Biochemist: The target is a type III pantothenate kinase, with this sequence: MLLAIDIGNSNVTIGRFRNGSLLGTRRAATNPRASSDELELLLDGLLRLDDASFADISAIACASVVPSLTAALEAVAERRERPIVVAGVGTVPLPVRVERPGDVGADRLVNALAAARLYGTPAVVADFGTATTFDCVAVDGAYVGGAIAPGLELGLEALAARTAKLPRIELRAPDRAIGRDTVSAMQAGAVLGYQALASGLLARVRRELADASGVAPEAVHTILTGGLSAAPWATAIEGVEVIDPDLTLKGLGILHAEVSGGEPLELGLG

The starting minibinder is: MFDLSNGEEAAIAWSLINRWFQLYLLEEETGDKELVEKELKEVFEEYVKQYGLEDSEESYEEIKEYKEAAMKIFRRKFGRR

Predicted structure:
Amino acid sequence: MLLAIDIGNSNVTIGRFRNGSLLGTRRAATNPRASSDELELLLDGLLRLDDASFADISAIACASVVPSLTAALEAVAERRERPIVVAGVGTVPLPVRVERPGDVGADRLVNALAAARLYGTPAVVADFGTATTFDCVAVDGAYVGGAIAPGLELGLEALAARTAKLPRIELRAPDRAIGRDTVSAMQAGAVLGYQALASGLLARVRRELADASGVAPEAVHTILTGGLSAAPWATAIEGVEVIDPDLTLKGLGILHAEVSGGEPLELGLG
Amino acid sequence: MFDLSNGEEAAIAWSLINRWFQLYLLEEETGDKELVEKELKEVFEEYVKQYGLEDSEESYEEIKEYKEAAMKIFRRKFGRR
């Protein structure tokens, strides 16, 4: 089996692939200070929850935005004598046409690869995670950049950090998401504000990619992923083709298959 | 001036948070604090013009303090990369 590992700022997510099929997923909180032994113990534990072990793993594919954990995982792979591919500009089989290709996060490249292979081009991927990212694939399959904004939780903390310093007018009786107190009214409005930011950025990025591609915005494949992608507000975004919470792991499966010359990933019907 | 219970005004407040996030990314990429300060001044002037923010040294200092507080959070929570 292939072990696909997505090391994000908030979560480490794993998936197991057999014959191109994703068998299941597991996740844990990211500990950026974990040693290679601690990471190995975590991976062994997560595998055993599905009655699997490293003996069942023939290869590893990783997308990581945490360099210390990338190094730790490479040490684990070496000790366990498992080949590993680490996603990046040099390994992801996708042309990268941006000013600083090496600065593009591995997860963003892997999401772009998955979108291009599974859903088509031109495409935009919206990932609602720790950050909110929008990643564009041109008609010819190249990664051409995107946008990044704070995620919901990160933005809520920033919003709250200096609220006493913002120019504030006392609350009046609002005509919308009415709370019984000031805090609950502010929390409801803050969530709606995030939704407006995310939807607006997506619409803008999609329009720009459509114009560059000579197509209508509706012809741009629009894929949502990340922890908030299944939320009701996200499912209501106009023009969304698919919500694929496993997109990054599927991209790692595709990466491994294309690097090793293995079988294509089994596609969910869509 | 932002009524966070109003969806449009909440969106404007989030646009400001996003501007602070972009300044954070700019500083991380370039290390150029003077460029970040120049961009901050442009954000302030824009919000004075478009949203009626008071054009004063006190208002600028409040916005600057808000940006610094937001960037501390971004470094702590996002900067683990």
């Amino acid at each position: 089996m292939l072990l696909a590992i997505d090391i994000g700022n908030s979560n480490v997510t794993i998936g197991r692939f057999r014959n191109g099929s994703l068998l299941g997923t597991r996740r844990a909180a990211t500990n950026p200070r974990a040693s290679s032994d601690e990471l190995e113990l975590l991976l062994d534990g997560l595998l055993r929850l599905d009655d699997a072990s490293f003996a069942d793993i023939s290869a590893i594919a990783c997308a990581s935005v945490v360099p210390s954990l990338t190094a730790a995982l490479e040490a684990v792979a070496e000790r366990r004598e498992r080949p590993i591919v680490v996603a990046g500009v040099g390994t992801v089989p996708l042309p990268v046409r941006v000013e600083r290709p090496g600065d593009v996060g591995a997860d963003r490249l892997v999401n772009a690869l998955a979108a291009a292979r599974l859903y088509g081009t031109p495409a935009v991927v919206a990932d609602f995670g720790t950050a909110t990212t929008f990643d564009c694939v041109a008609v010819d399959g190249a990664y051409v950049g995107g946008a990044i904004a704070p995620g919901l939780e990160l933005g809520l903390e920033a919003l709250a950090a200096r609220t006493a310093k913002l120019p504030r007018i006392e609350l009046r009786a609002p005509d919308r998401a009415i709370g019984r107190d000031t805090v609950s009214a502010m929390q409801a409005g803050a969530v709606l504000g995030y939704q407006a930011l995310a939807s607006g950025l997506l619409a803008r990025v999609r329009r720009e990619l459509a114009d560059a591609s000579g197509v209508a915005p509706e012809a741009v494949h629009t894929i949502l992923t990340g922890g908030l992608s299944a939320a009701p507000w996200a499912t209501a975004i106009e023009g969304v083709e698919v919500i694929d919470p496993d997109l990054t792991l599927k991209g790692l499966g595709i990466l491994h298959a294309e690097v090793s010359g293995g079988e294509p990933l089994e596609l969910g019907l869509g | 001036m932002f009524d966070l219970s109003n969806g449009e005004e909440a969106a404007i407040a989030w646009s400001l948070i996003n501007r602070w996030f972009q300044l954070y990314l700019l500083e991380e990429e370039t290390g150029d604090k003077e460029l970040v300060e120049k961009e901050l001044k442009e954000v302030f002037e824009e919000y004075v013009k478009q949203y009626g923010l008071e054009d004063s040294e006190e208002s600028y200092e409040e916005i600057k303090e808000y940006k610094e507080a937001a960037m501390k959070i971004f470094r702590r929570k996002f900067g683990r990369r």

Every structure and every effect on binding here comes from computed models of the complex, not from measurement.

What happens with E42K/F78L in the binder?

Structural biologist: That mutant ranks higher, and both edits carry forward. In helix 3, F78 rests against target A131, whereas the smaller, branched leucine settles against target N9, T130 and L154. Position 42, in helix 2, makes no lasting contact with either side chain. A better fit at 78 is plausible, but the two effects aren't separated.

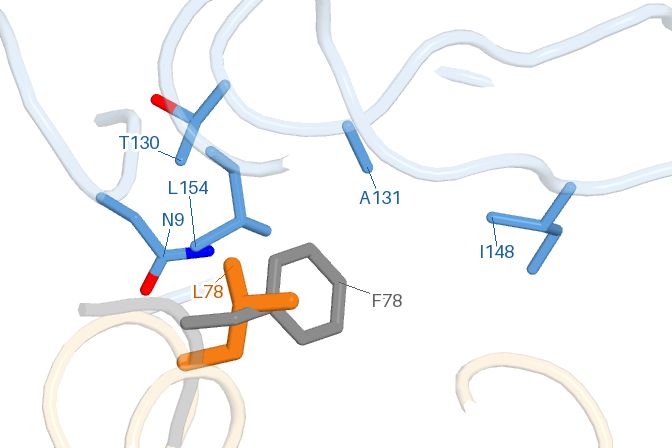
F78L near target N9, T130, A131 and L154, with the old side chain gray, the new one orange and target residues blue. These views use one predicted model apiece and draw its polar contacts as dashes; the description keeps to bonds found in a majority of the models.

Biochemist: And N18K/F74I on top of that?

Structural biologist: It ranks far lower, and the binder can't be placed reliably. Beforehand, N18 in helix 1 lies against target L197, and F74 in helix 3 covers target L154 and A158. Putting a charge beside a hydrophobic surface could be costly, as could removing the aromatic ring.

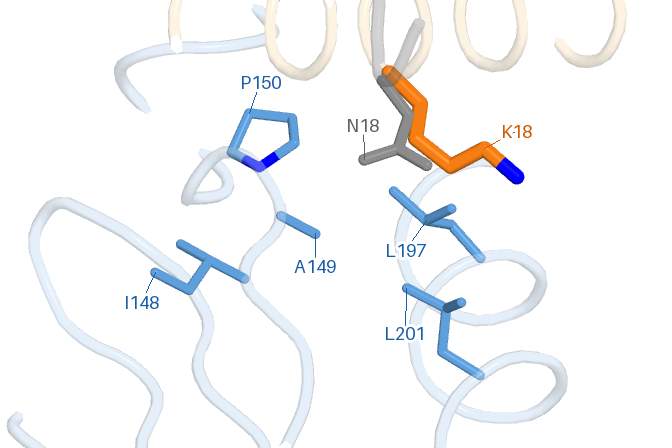
N18K beside target P150, L197 and L201.

Biochemist: How does L4I/A13S/L78K do?

Structural biologist: It ranks worse. In the binder's opening loop, I4 meets target L159 and M186 more fully than leucine does, and position 13 stays marginal. Lysine at 78, however, only grazes target N9 and gives up T130 and L154, suggesting that this site prefers a nonpolar group. The binder also shifts: its W14 loses target L156, while its I17 and Y66 gain contacts with target G155 and A158.

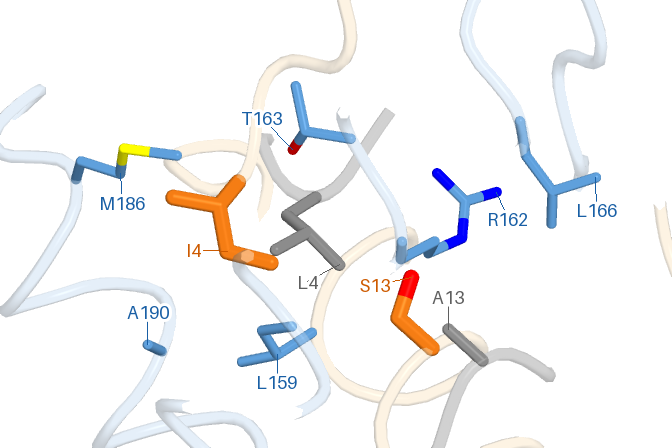
L4I/A13S with target L159, R162 and M186.

Biochemist: What about Q22E/E29D/R76V?

Structural biologist: That is predicted to be very damaging. The binder loses the hydrogen bond from Q22 to the backbone of target I148, along with the salt bridges from E29 to target R100 and from R76 to target E157. The new D29 also sits near target D103, another negative charge.

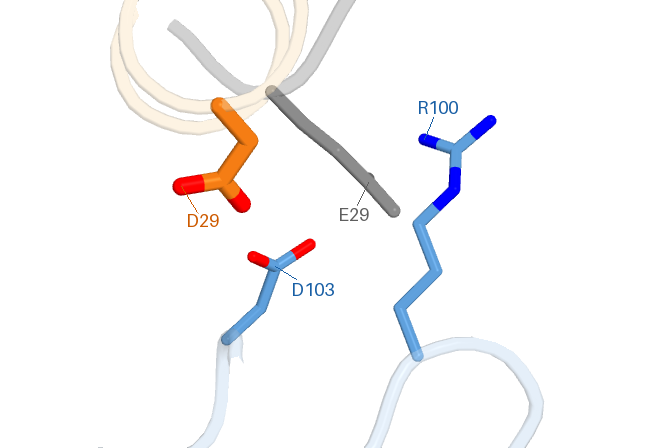
E29D with target R100 and D103.

Biochemist: And Q22E alone?

Structural biologist: It too ranks far below the best design so far, with no dependable placement of the binder. Glutamine's amide can donate a hydrogen bond to the backbone carbonyl of target I148. Glutamate has nearly the same shape but is charged and lacks that donor, which probably explains the loss.

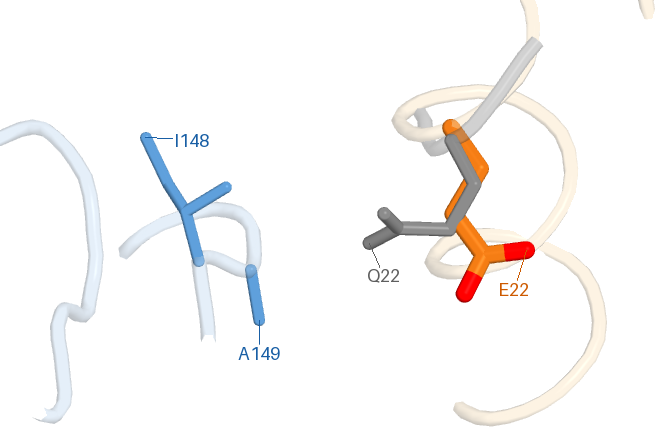
Q22E next to target I148 and A149.

Biochemist: Where does L4G/N18I land?

Structural biologist: It ranks lower. Glycine gives up L4's light contacts around target L159 and M186. I18 keeps target L197 and adds P150, but binder Q22 loses its hydrogen bond and binder W14 loses target L159. Those losses may outweigh the added hydrophobic contact.

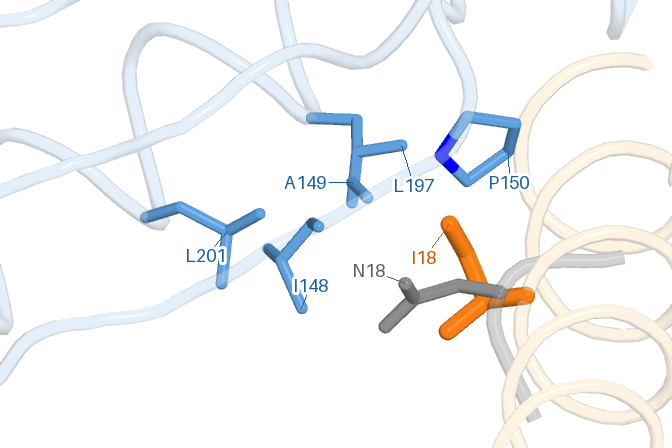
N18I near target I148, P150 and L197.

Biochemist: What does I17F do?

Structural biologist: This mutant ranks much worse. I17, in helix 1, nestles against target A158 and L159, and with phenylalanine the modelled arrangement becomes uncertain. My inference is that the space is too tight for a rigid ring.

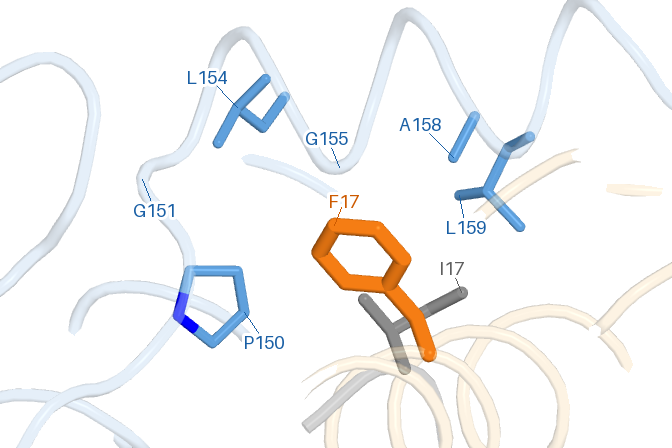
I17F among target L154, G155, A158 and L159.

Biochemist: How about Y66W?

Structural biologist: It is predicted to be advantageous and becomes the best design so far. The tyrosine in helix 3 lies along target R162. Tryptophan keeps that contact and adds a hydrogen bond to the backbone of target A158. An indole offers both a broad face for arginine and an NH donor, which may suit this spot. Meanwhile, target L159 gains closer contact with binder L4 and loses binder W14.

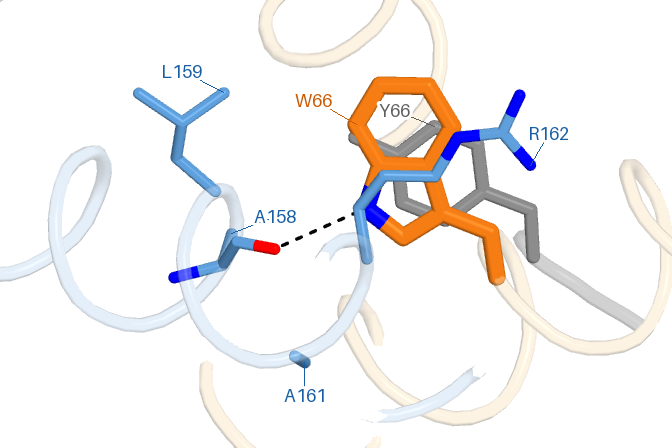
Y66W beside target A158 and R162.

Biochemist: What comes of F21L/E29K?

Structural biologist: The pair is predicted to be tolerated, ranking about the same, and isn't kept. Leucine covers target I148, A149 and P150 as F21 does, so the ring seems dispensable. K29 still touches target R100, without the salt bridge. Elsewhere, binder I17 and N18 pick up target P150, while binder L78 loses target N9.

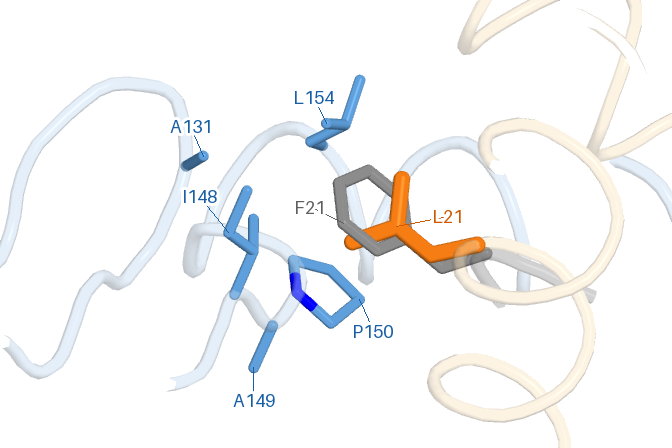
F21L with target I148, A149 and P150.

Biochemist: And G7P/E29K/L53W?

Structural biologist: That ranks better, so all three edits are kept. The contacts don't explain it. Position 7 in helix 1 and position 53 in a loop have no consistent target contact before or after, and K29 trades a salt bridge for a like charge near target R100. An effect on the binder's own fold is possible, but no single edit can be credited.

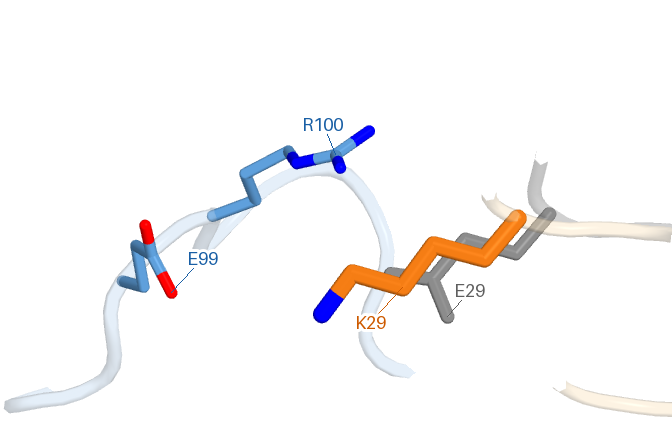
E29K near target E99 and R100.

Biochemist: What is the prediction for A70R/R80A?

Structural biologist: It ranks far lower. A70, in helix 3, just brushes target A158. Arginine presses against that residue and hydrogen-bonds to its backbone, while binder W66 loses its own bond there. R70 also brings positive charge close to target R162. Competition and repulsion are plausible causes, though the loop edit at 80, which adds faint contacts around target N9 and V66, may contribute.

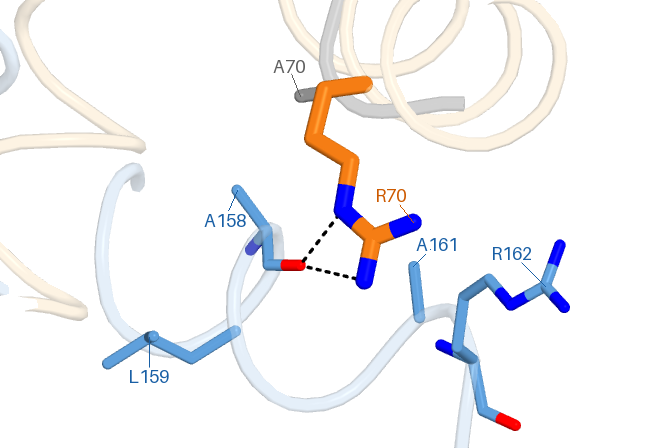
A70R with target A158 and R162.

Biochemist: How does I63D/W66D/I73K fare?

Structural biologist: It is predicted to be severely damaging, and no trustworthy complex emerges. In the best design so far, I63 skims target R162, W66 engages target A158 and R162, and I73 leans on target E157. The new charges look complementary to that arginine and glutamate, but apparently can't replace the nonpolar bulk of helix 3.

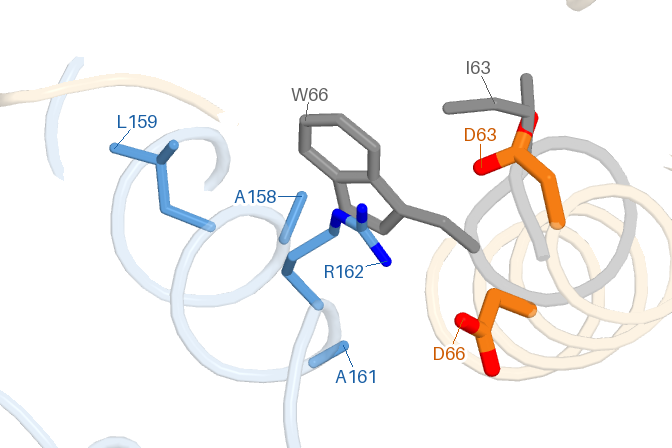
I63D/W66D laid onto the earlier design's pose, beside target A158 and R162.

Biochemist: What about W14L/W66F?

Structural biologist: The mutant ranks far worse. W14, in helix 1, fits among target L152, G155, L156, L159, G193, Y194 and L197, and hydrogen-bonds to the backbone of target A190. Leucine reaches only target A190 and G193. F66 stays against target R162 but can't bond to A158. Both edits remove an indole donor, and the underfilled pocket at 14 probably matters, though its share isn't isolated.

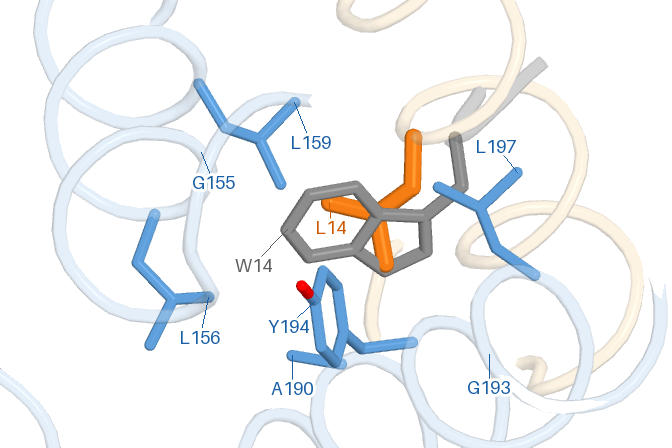
W14L among target G155, L156, A190, G193 and Y194.

Biochemist: And E62D?

Structural biologist: Its rank is essentially unchanged, so E62 stays. Either acid in helix 3 forms a salt bridge with target R162, suggesting that the exact length matters little. Binder W14 gains some packing against target A190, without evident benefit.

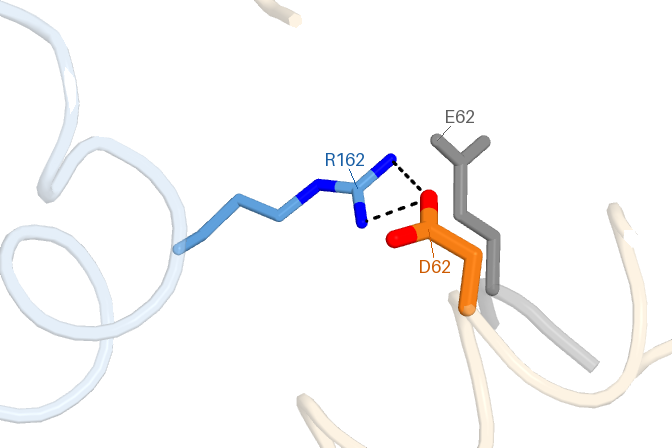
E62D with target R162.

Biochemist: What happens with W66Y/A70V?

Structural biologist: It ranks much lower. Y66 retains both the contact with target R162 and the bond to A158, and V70 sits more firmly against target A158. Binder N18 gains target P150, and binder K77 loses target T130. These modest changes don't readily explain so large a drop. The hydrogen bond alone seems insufficient, and the larger ring at 66, a small residue at 70, or both may matter.

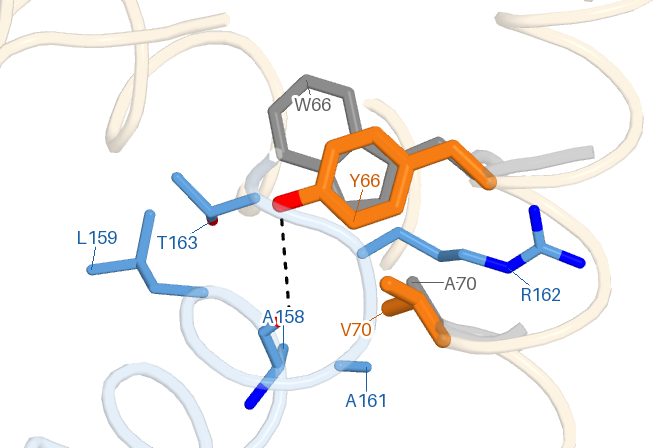
W66Y/A70V near target A158, A161 and R162.

Biochemist: How does L4V compare?

Structural biologist: It is predicted to be tolerated, with no real gain, so L4 remains. Valine keeps target L159 and M186 and adds A190. This loop position seems to accept either aliphatic shape.

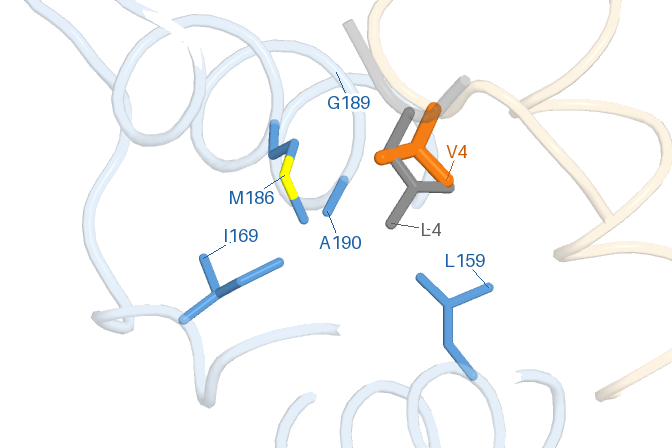
L4V beside target L159, M186 and A190.

Biochemist: And W66Y/L78F?

Structural biologist: Restoring those starting residues ranks far worse. Y66 keeps target R162 but loses the bond to A158. F78 meets target T130 and A131, abandoning N9 and L154. Binder W14 also loses target L197, and binder K77 loses target T130. This agrees with the earlier gains involving these positions, without showing how the cost divides.

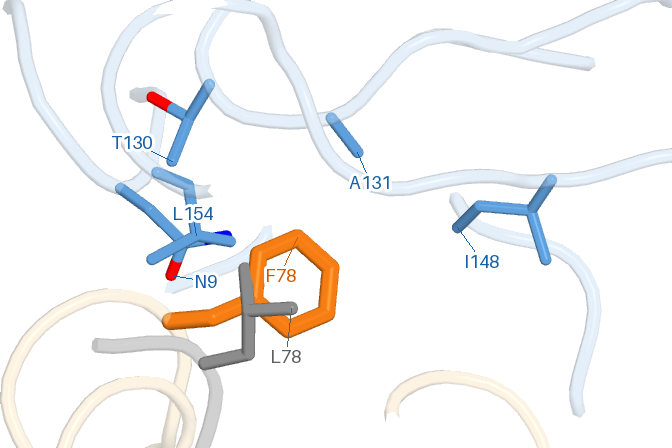
L78F with target N9, T130, A131 and L154.

Biochemist: Which design is best overall?

Structural biologist: The one carrying G7P/E29K/E42K/L53W/Y66W/F78L. It ranks far higher than the start, and its interface is predicted with confidence. Its sequence is: MFDLSNPEEAAIAWSLINRWFQLYLLEEKTGDKELVEKELKKVFEEYVKQYGWEDSEESYEEIKEWKEAAMKIFRRKLGRR

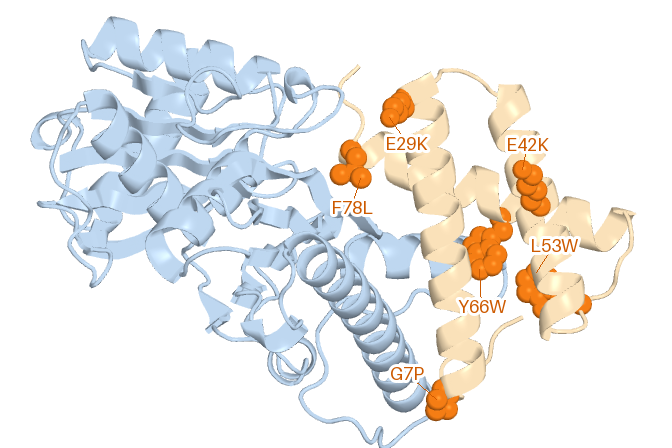
The whole final complex, with the target pale blue, the binder pale orange and side chains that differ from the start as orange spheres.

Biochemist: So what does this target want from a binder?

Structural biologist: The predictions favor a largely hydrophobic face on helices 1 and 3, with side chains that donate hydrogen bonds to the target's backbone. On helix 1, that means tryptophan at 14, filling the pocket and bonding to target A190, isoleucine at 17, and glutamine at 22 for target I148. Phenylalanine or leucine appears to serve at 21, as does leucine or valine at loop position 4.

On helix 3, they favor tryptophan at 66 against target A158 and R162, with either acid at 62. Mutants with several edits also point, less certainly, to alanine at 70, nonpolar bulk at 73 and 74, arginine at 76 opposite target E157, and leucine at 78.

The clearest things to avoid are glutamate at 22 and phenylalanine at 17. The predictions also disfavor combinations that shrink binder W14 or W66, or that put charges at binder positions 18, 66, 70 or 78, even where an opposite charge on the target lies nearby.